The target is ribonuclease VapC from bacteria, and the binder is a nanobody; both are numbered sequentially from the first residue shown.

Target sequence: MGRSRGDPQGGLALILVDTGAFYALIDRNDINHRTAREFYKSVAGKKMLCISLPVLTEAWLLIEARLGAHFANRLLKAVCDGAFEILPLGTEELQMALAIDGEYADAGFGFVDSTCFALCERYRISQVFTYDKKHFSIYRPRFVAALQLLP

Starting nanobody sequence: QVQLQESGGGLVQAGESLRLSCAASGGTGGVFTMGWFRQAPGKEREFVASIRLLTGKTYAMDFVKGRFTISRDNSKNTLYLQMNSLKPEDTAVYYCAAGTKAIPLDKEEYVNYWGQGTQVTVSS

This is the structural model for those sequences.
């Protein structure tokens, strides 16, 4: 299978995971739990699942509040065991996130979503594992026509 | 199935440099980390260095820090190990390794795919 010359990701198959997808994976009572689990199984080992520290933080806090620390720490353990690549988020990415949030001020993306979009731009990630179709459908990436929302 | 093929091994004199390459092919989309291990005669295979393919973060053992540099060419799915200031104790078969977890790949049990190995011999 041929790959585009000069692609900064080479042959990597990247998927960005947002807070809602993480929550759906952990909470067995979530309406999206079954589809999230099936999707995760279908891509684990075949695609690189990526997260940001803002998403991890938001997900941990949400899971702790709703399900308790034991479940939130299961998420953290899975990250520590290497199931997800944590994407670096430095000053350049934060500057991009601020610009994106400003450009889309009417949408009200906020810090976490804006950093997700900045990371999609930086790493040319076109696929997102999410159940938030509103924000992720509004953003128009500069490198492809639209983000592909999964499952 | 990921396939790894090393090249660039050979015989060099102490103090010289050598660059190893590893070509990765097959279903590499889920490979998080690639790296190098080595095995001297009669010894166990040991971790040398690794790199996170997406972020470029590197890990290396103390015995090679300052002398060996790991890198990759994403356009060609090729991993490199630049070995400078080689010593006779660097003599070993060098193996390319790949893993499907976002961890340093610093133990054999973390490795999902191995190359066949390339011999490096450093004469005094």
């Amino acid at each position: 299978m041929g790959r585009s010359r000069g692609d900064p990701q080479g042959g990597l198959a990247l998927i960005l995971v947002d807070t809602g997808a993480f929550y759906a994976l952990i909470d067995r009572n979530d309406i999206n739990h079954r589809t999230a689990r099936e999707f995760y199984k279908s891509v684990a080992g075949k695609k690189m699942l990526c997260i940001s520290l803002p998403v991890l933080t938001e997900a941990w806090l949400l899971i702790e509040a709703r399900l308790g620390a034991h479940f939130a720490n299961r998420l953290l353990k899975a990250v520590c065991d290497g199931a997800f690549e944590i994407l670096p988020l430095g000053t350049e990415e934060l500057q991009m996130a601020l610009a994106i949030d400003g450009e889309y001020a009417d949408a009200g993306f906020g810090f976490v979503d804006s950093t997700c979009f900045a990371l999609c731009e930086r790493y040319r990630i076109s696929q997102v594992f999410t159940y938030d179709k509103k924000h992720f459908s509004i953003y128009r990436p500069r490198f492809v026509a639209a983000l592909q929302l999964l499952p | 199935q990921v396939q790894l093929q090393e090249s660039g091994g050979g015989l060099v004199q102490a103090g010289e440099s050598l660059r190893l390459s590893c070509a990765a092919s097959g279903g590499t989309g889920g490979v998080f980390t690639m790296g190098w291990f080595r095995q001297a005669p009669g010894k166990e295979r040991e971790f040398v260095a690794s790199i996170r393919l997406l972020t470029g973060k590197t890990y290396a053992m103390d015995f090679v820090k300052g002398r060996f540099t790991i890198s990759r060419d994403n356009s060609k799915n090729t991993l490199y190990l630049q070995m400078n200031s080689l010593k006779p104790e660097d003599t070993a078969v060098y193996y390319c390794a790949a893993g499907t977890k976002a961890i340093p790949l610093d133990k054999e049990e973390y490795v999902n795919y191995w190359g066949q190995g390339t011999q490096v011999t450093v004469s005094s």

Every structure and every verdict below is a prediction model's view of the interface, computed rather than measured in a lab.

The starting nanobody is the first working design. What happens when its CDR1 and CDR3 loops are changed together, by Gly30→Thr + Ile103→Thr? The pair is predicted to be strongly harmful. Before the edits, the binder's Gly30 shares a backbone-to-backbone hydrogen bond with the target's Lys46, while Ile103 only grazes Cys80, Asp81 and Gly82. Afterward the model cannot place the nanobody with confidence. Glycine allows a loop unusual freedom, and losing that may be part of the trouble, but the two edits are not separated here. The working design is unchanged.

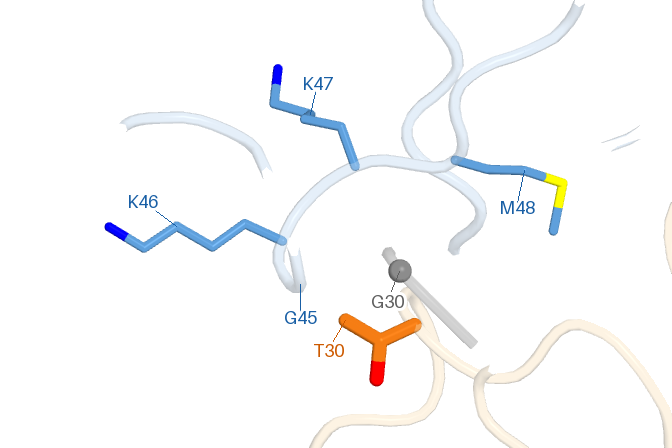
Gly30→Thr in close-up, with the old side chain in gray, the new one in orange and the target's Gly45, Lys46, Lys47 and Met48 in blue. Throughout, dashed lines are the polar contacts of just the one model drawn; a bond that most other predictions lack is treated as absent in the text.

In CDR2, how does the working design respond to Arg52→Asn? This edit is predicted to be strongly harmful. Arg52 forms a salt bridge with the target's Glu85, and with asparagine there the confident placement disappears. Asparagine is polar but uncharged, so the likely reason is that it cannot replace the attraction between opposite charges. Arg52 stays.

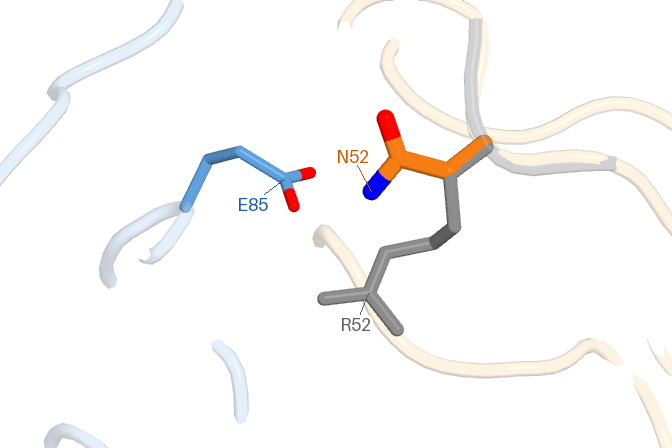
Arg52→Asn, laid onto the earlier design's pose, beside the target's Glu85.

What if CDR1 and CDR2 change at once, through Gly30→Glu + Arg52→His? Strongly harmful, the model predicts. The starting contacts are the Gly30 backbone bond to Lys46 and the Arg52 salt bridge to Glu85, and no reliable interface remains to show what replaces them. Histidine is usually a weaker source of positive charge than arginine, which may matter opposite Glu85. Still, the pair cannot say how much each edit contributes, and neither is kept.

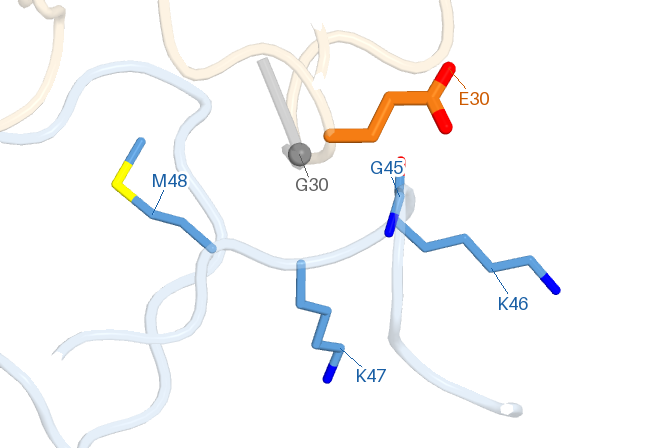
Gly30→Glu, laid onto the earlier design's pose, near the target's Gly45, Lys46, Lys47 and Met48.

CDR3 offers a smaller change: what does Ala102→Thr do to the working design? It is predicted to be strongly harmful. Ala102 sits against the target's Gly82 and Glu85 and also has a backbone-to-backbone hydrogen bond with Gly82. With threonine, the model loses its confident pose. Threonine is bulkier than alanine, so a plausible inference is that this close contact has little room to spare. Alanine remains.

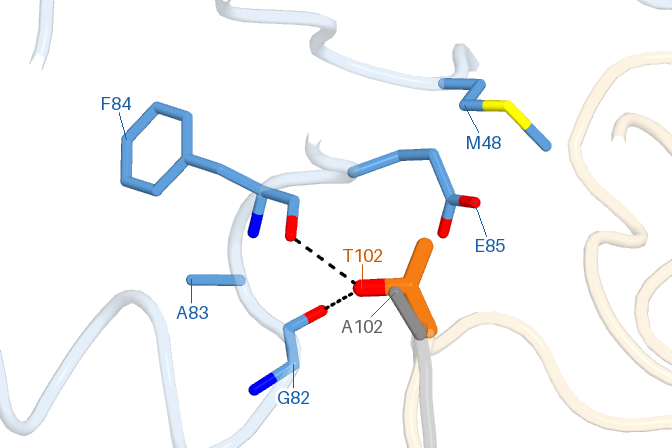
Ala102→Thr in close-up, with the target's Met48, Gly82, Ala83, Phe84 and Glu85.

Back in CDR2, what becomes of the working design with Arg52→Glu? The edit is predicted to be strongly harmful. It puts a negative side chain where a positive one had paired with the target's Glu85, and the predicted placement is no longer trustworthy. Like charges repel, which probably explains much of the loss. The working design keeps its arginine.

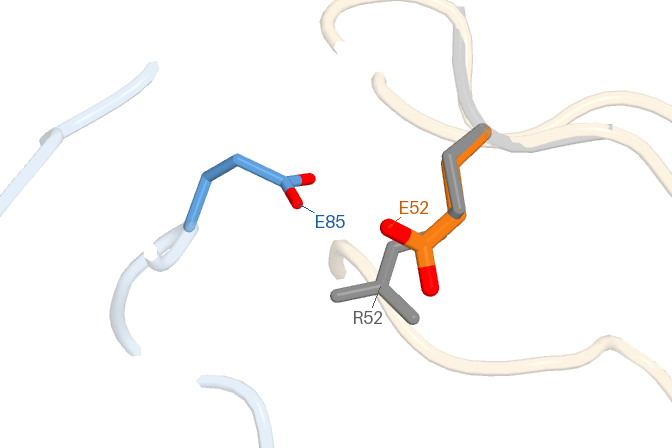
Arg52→Glu, laid onto the earlier design's pose, beside the target's Glu85.

In CDR1, Phe32→Tyr adds a single hydroxyl group to an aromatic ring. What does that do? It is predicted to be strongly helpful. Phe32 lies against the target's Met48, Phe84 and Glu85. Tyr32 keeps Met48 and Glu85, gives up Phe84, and gains side-chain hydrogen bonds to the backbone of Leu49 and Ala83. The added polar group is the likely source of the gain. Elsewhere, Leu54 picks up contact with Glu85, while Gly29 loses its backbone bond to Ala13. Tyr32 is carried into the new working design.

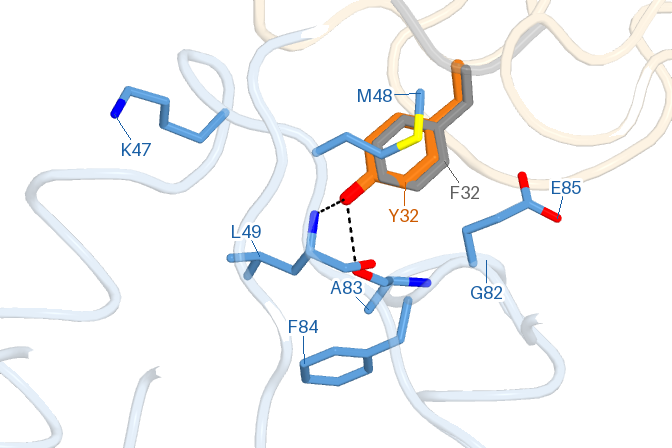
Phe32→Tyr in close-up, with the target's Lys47, Met48, Leu49, Gly82, Ala83, Phe84 and Glu85.

With Tyr32 in place, what do Tyr32→Ile + Ile103→Leu do in CDR1 and CDR3? Together they are predicted to be strongly harmful. Ile32 touches only Met48, so both side-chain hydrogen bonds and the Glu85 contact are gone. Leu103, by contrast, makes firmer contact with Asp81 and Gly82 than Ile103 did. Isoleucine has no polar group to replace tyrosine's, a likely handicap, though the paired edits leave the blame shared. Tyr32 and Ile103 stay.

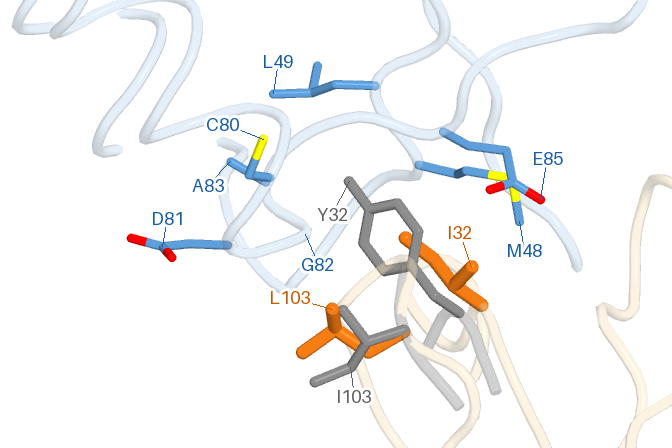
Tyr32→Ile + Ile103→Leu, with the target's Met48, Leu49, Cys80, Asp81, Gly82, Ala83 and Glu85.

How does the working design take two charged residues, Gly29→Asp in CDR1 + Ile103→Arg in CDR3? The pair is predicted to be harmful, by a plain rather than a large margin. Gly29 now has a backbone-to-backbone hydrogen bond with Met48, and Asp29 loses it, lying only loosely near Ala13, Gly45 and Lys46. Arg103 merely brushes Asp81. Opposite charges are close by in both places, yet no salt bridge appears, so the new charges seem to earn little. Which edit costs more is unknown, and neither is adopted.

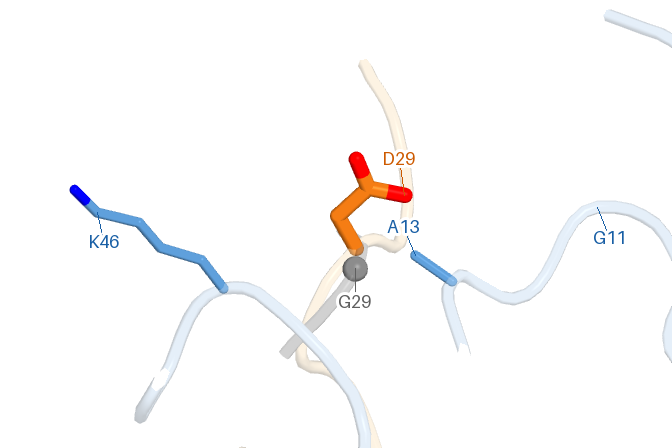
Gly29→Asp in close-up, with the target's Gly11, Ala13 and Lys46.

Two neighboring leucines in CDR2 come next: what do Leu53→Arg + Leu54→Ile do? They are predicted to be helpful, a plain gain. Leu53 rests on the target's Leu12, whereas Arg53 only skims Leu12 and Met48. Ile54 keeps its contacts with Leu14, Met48, Glu85 and Tyr123, and its backbone now hydrogen-bonds to Gln9, though contacts with Leu12 and Leu87 are lost. Arg52 also lies more closely against Glu85. A greasy residue still fills the greasy part of the site, which may help, but the pair does not reveal which edit matters more. Both enter the working design.

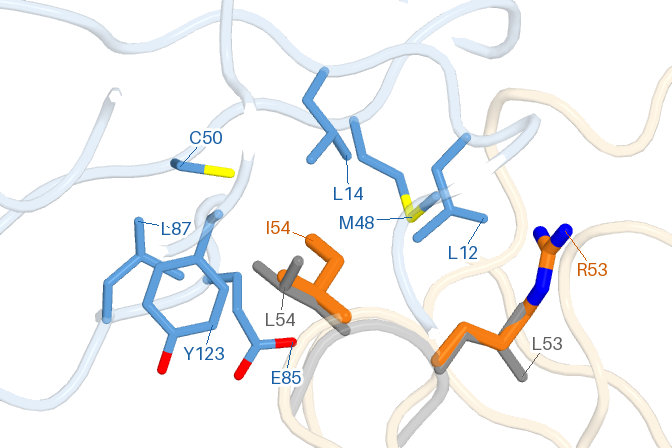
Leu53→Arg + Leu54→Ile, with the target's Leu12, Leu14, Met48, Cys50, Glu85, Leu87 and Tyr123.

Now that position 53 in CDR2 holds arginine, does Arg53→Lys make a difference? Yes: it is predicted to be strongly harmful. Lys53 actually touches Met48 more firmly than Arg53 did, and Gly30 regains its backbone bond to Lys46. Against that, Arg52 and Thr55 lose their packing against Glu85, and the framework residue Asn74 loses contact with Leu12. Both side chains are positive, so charge alone cannot be the reason, and these contacts do not fully explain so large a drop. Arg53 stays.

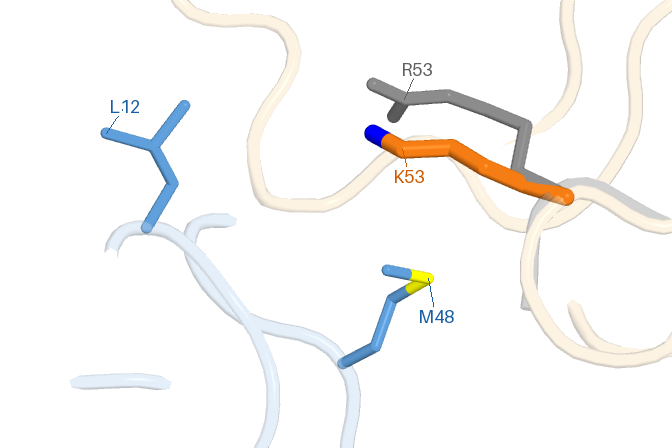
Arg53→Lys in close-up, with the target's Leu12 and Met48.

What does a larger aromatic side chain do in CDR1, with Tyr32→Trp? This edit is predicted to be strongly harmful. Trp32 lies against Met48, Leu49 and Phe84, but tyrosine's hydrogen bonds to the backbone of Leu49 and Ala83 vanish, as does its contact with Glu85. Arg52 and Thr55 also pull back from Glu85. More aromatic surface apparently does not make up for the lost polar contacts. The working design keeps Tyr32.

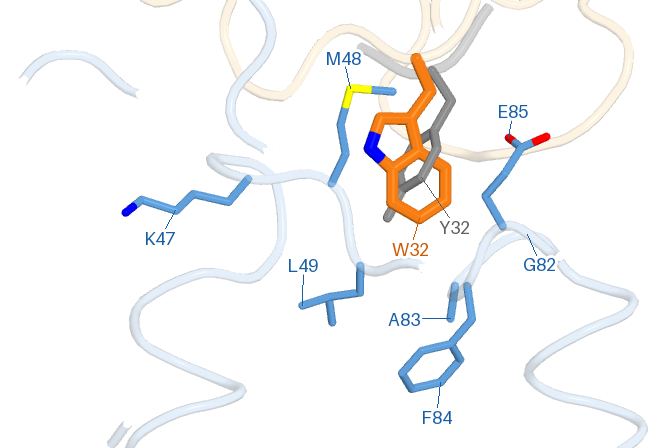
Tyr32→Trp in close-up, with the target's Lys47, Met48, Leu49, Gly82, Ala83, Phe84 and Glu85.

Would the same CDR1 position accept a flexible, positive side chain, as in Tyr32→Lys? The prediction is strongly harmful. Tyrosine's contacts with Met48 and Glu85 and its two hydrogen bonds give way to no dependable pose at all. Lysine can hydrogen-bond, but it has no aromatic ring to lay against Met48, which is a reasonable suspect. Tyr32 is retained.

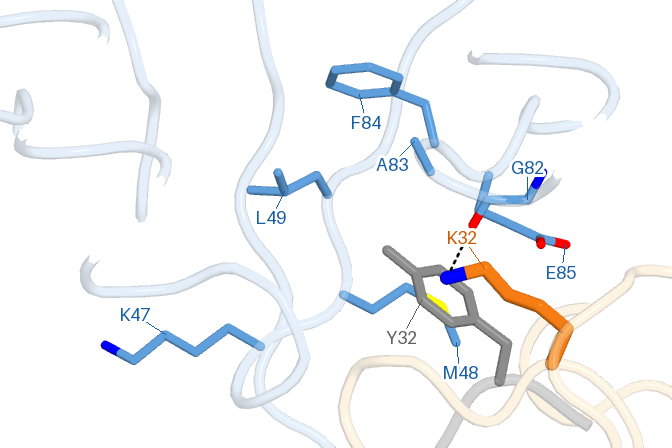
Tyr32→Lys in close-up, with the target's Lys47, Met48, Leu49, Gly82, Ala83, Phe84 and Glu85.

Gly30 in CDR1 now has only light contact with the target's Gly45, Lys46, Lys47 and Met48. What does Gly30→Trp do there? It is predicted to be harmful, plainly but not drastically. Trp30 gains a packing contact with Gly45 and a side-chain hydrogen bond to that residue's backbone. These additions do not explain the poorer verdict; lost loop freedom is one possibility. Glycine stays.

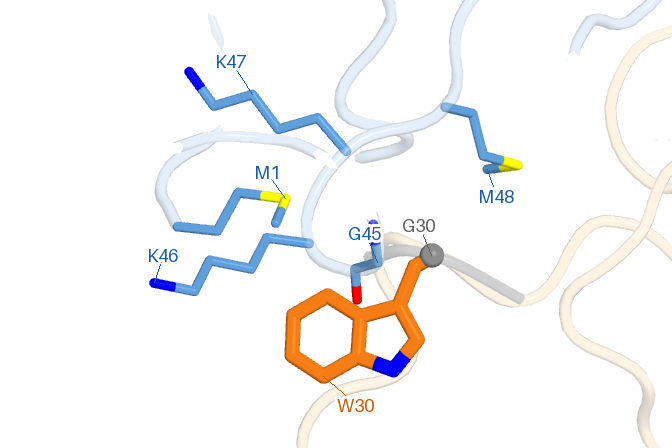
Gly30→Trp in close-up, with the target's Met1, Gly45, Lys46, Lys47 and Met48.

How do Tyr32→Trp in CDR1 + Ala102→Thr in CDR3 behave as a pair? They are predicted to be strongly harmful. Tyr32's hydrogen bonds to Leu49 and Ala83, and Ala102's close fit against Gly82 and Glu85, can no longer be modelled with confidence. Each edit was also strongly harmful alone, Ala102→Thr in the starting design, so the larger side chains offer no sign of rescuing each other. Neither is kept.

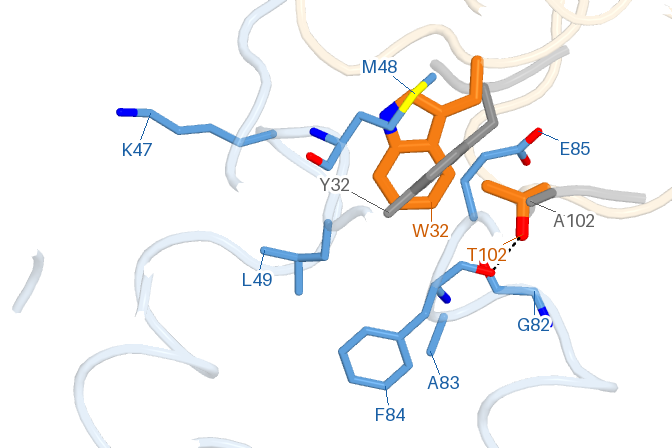
Tyr32→Trp + Ala102→Thr, with the target's Lys47, Met48, Leu49, Gly82, Ala83, Phe84 and Glu85.

What about Arg52→Lys in CDR2 + Ala102→Leu in CDR3? This pair, too, is predicted to be strongly harmful. Arg52 both packs against Glu85 and forms a salt bridge with it, while Ala102 sits snugly at Gly82 and Glu85; neither arrangement survives in a confident pose. Lysine preserves the positive charge, so leucine's extra bulk is a natural suspect, but the pair cannot prove it. The working design stands.

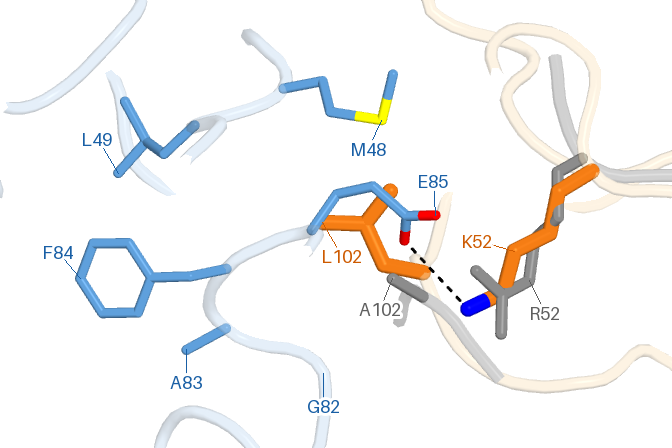
Arg52→Lys + Ala102→Leu, with the target's Met48, Leu49, Gly82, Ala83, Phe84 and Glu85.

And what does Tyr32→Arg do in CDR1? It is predicted to be strongly harmful. The contacts with Met48 and Glu85 and the hydrogen bonds to the backbone of Leu49 and Ala83 are replaced by no confident placement. Arginine is polar and could in principle attract Glu85, but it lacks tyrosine's aromatic ring, which may be what this spot misses. Tyr32 remains.

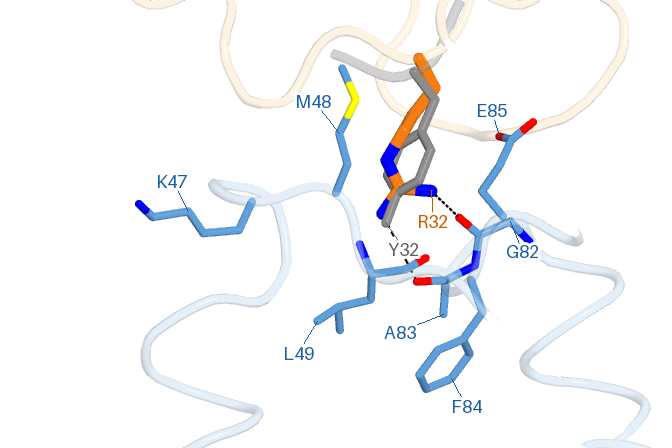
Tyr32→Arg in close-up, with the target's Lys47, Met48, Leu49, Gly82, Ala83, Phe84 and Glu85.

The best design overall is therefore the starting nanobody with Phe32→Tyr + Leu53→Arg + Leu54→Ile, predicted to be much better than the start and to have a confident interface.

Final nanobody sequence: QVQLQESGGGLVQAGESLRLSCAASGGTGGVYTMGWFRQAPGKEREFVASIRRITGKTYAMDFVKGRFTISRDNSKNTLYLQMNSLKPEDTAVYYCAAGTKAIPLDKEEYVNYWGQGTQVTVSS

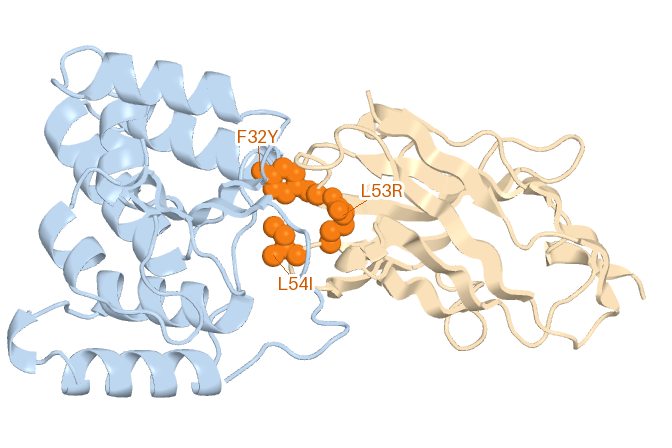
The whole final complex, with the target in pale blue, the binder in pale orange and the side chains that differ from the start as orange spheres.

What, then, does this target want from a binder? The predictions favor tyrosine at position 32, where an aromatic ring meets Met48 and a polar group reaches the backbone of Leu49 and Ala83. Phenylalanine and tryptophan lack those hydrogen bonds, lysine and arginine lack the ring, and isoleucine, tried only in a pair, lacks both.

At position 52, they favor arginine facing Glu85. Neutral asparagine and negative glutamate fare badly alone; histidine and lysine fail only in pairs, so their own cost is uncertain. At position 102, small alanine suits the tight spot by Gly82 and Glu85. Threonine is harmful alone, and leucine's failure in a pair points the same way.

Position 54 calls for a greasy side chain among Leu14, Met48 and Tyr123. Isoleucine serves in the best design, but its advantage over leucine is not isolated from the change at 53. There, arginine is clearly preferred to lysine, for reasons the contacts leave open.

Glycine looks safest at 29 and 30, though only Gly30→Trp was tested alone. In short, the predictions advise against removing or reversing the charge at 52, adding bulk at 102, or trading away Tyr32's combination of ring and hydrogen bonds.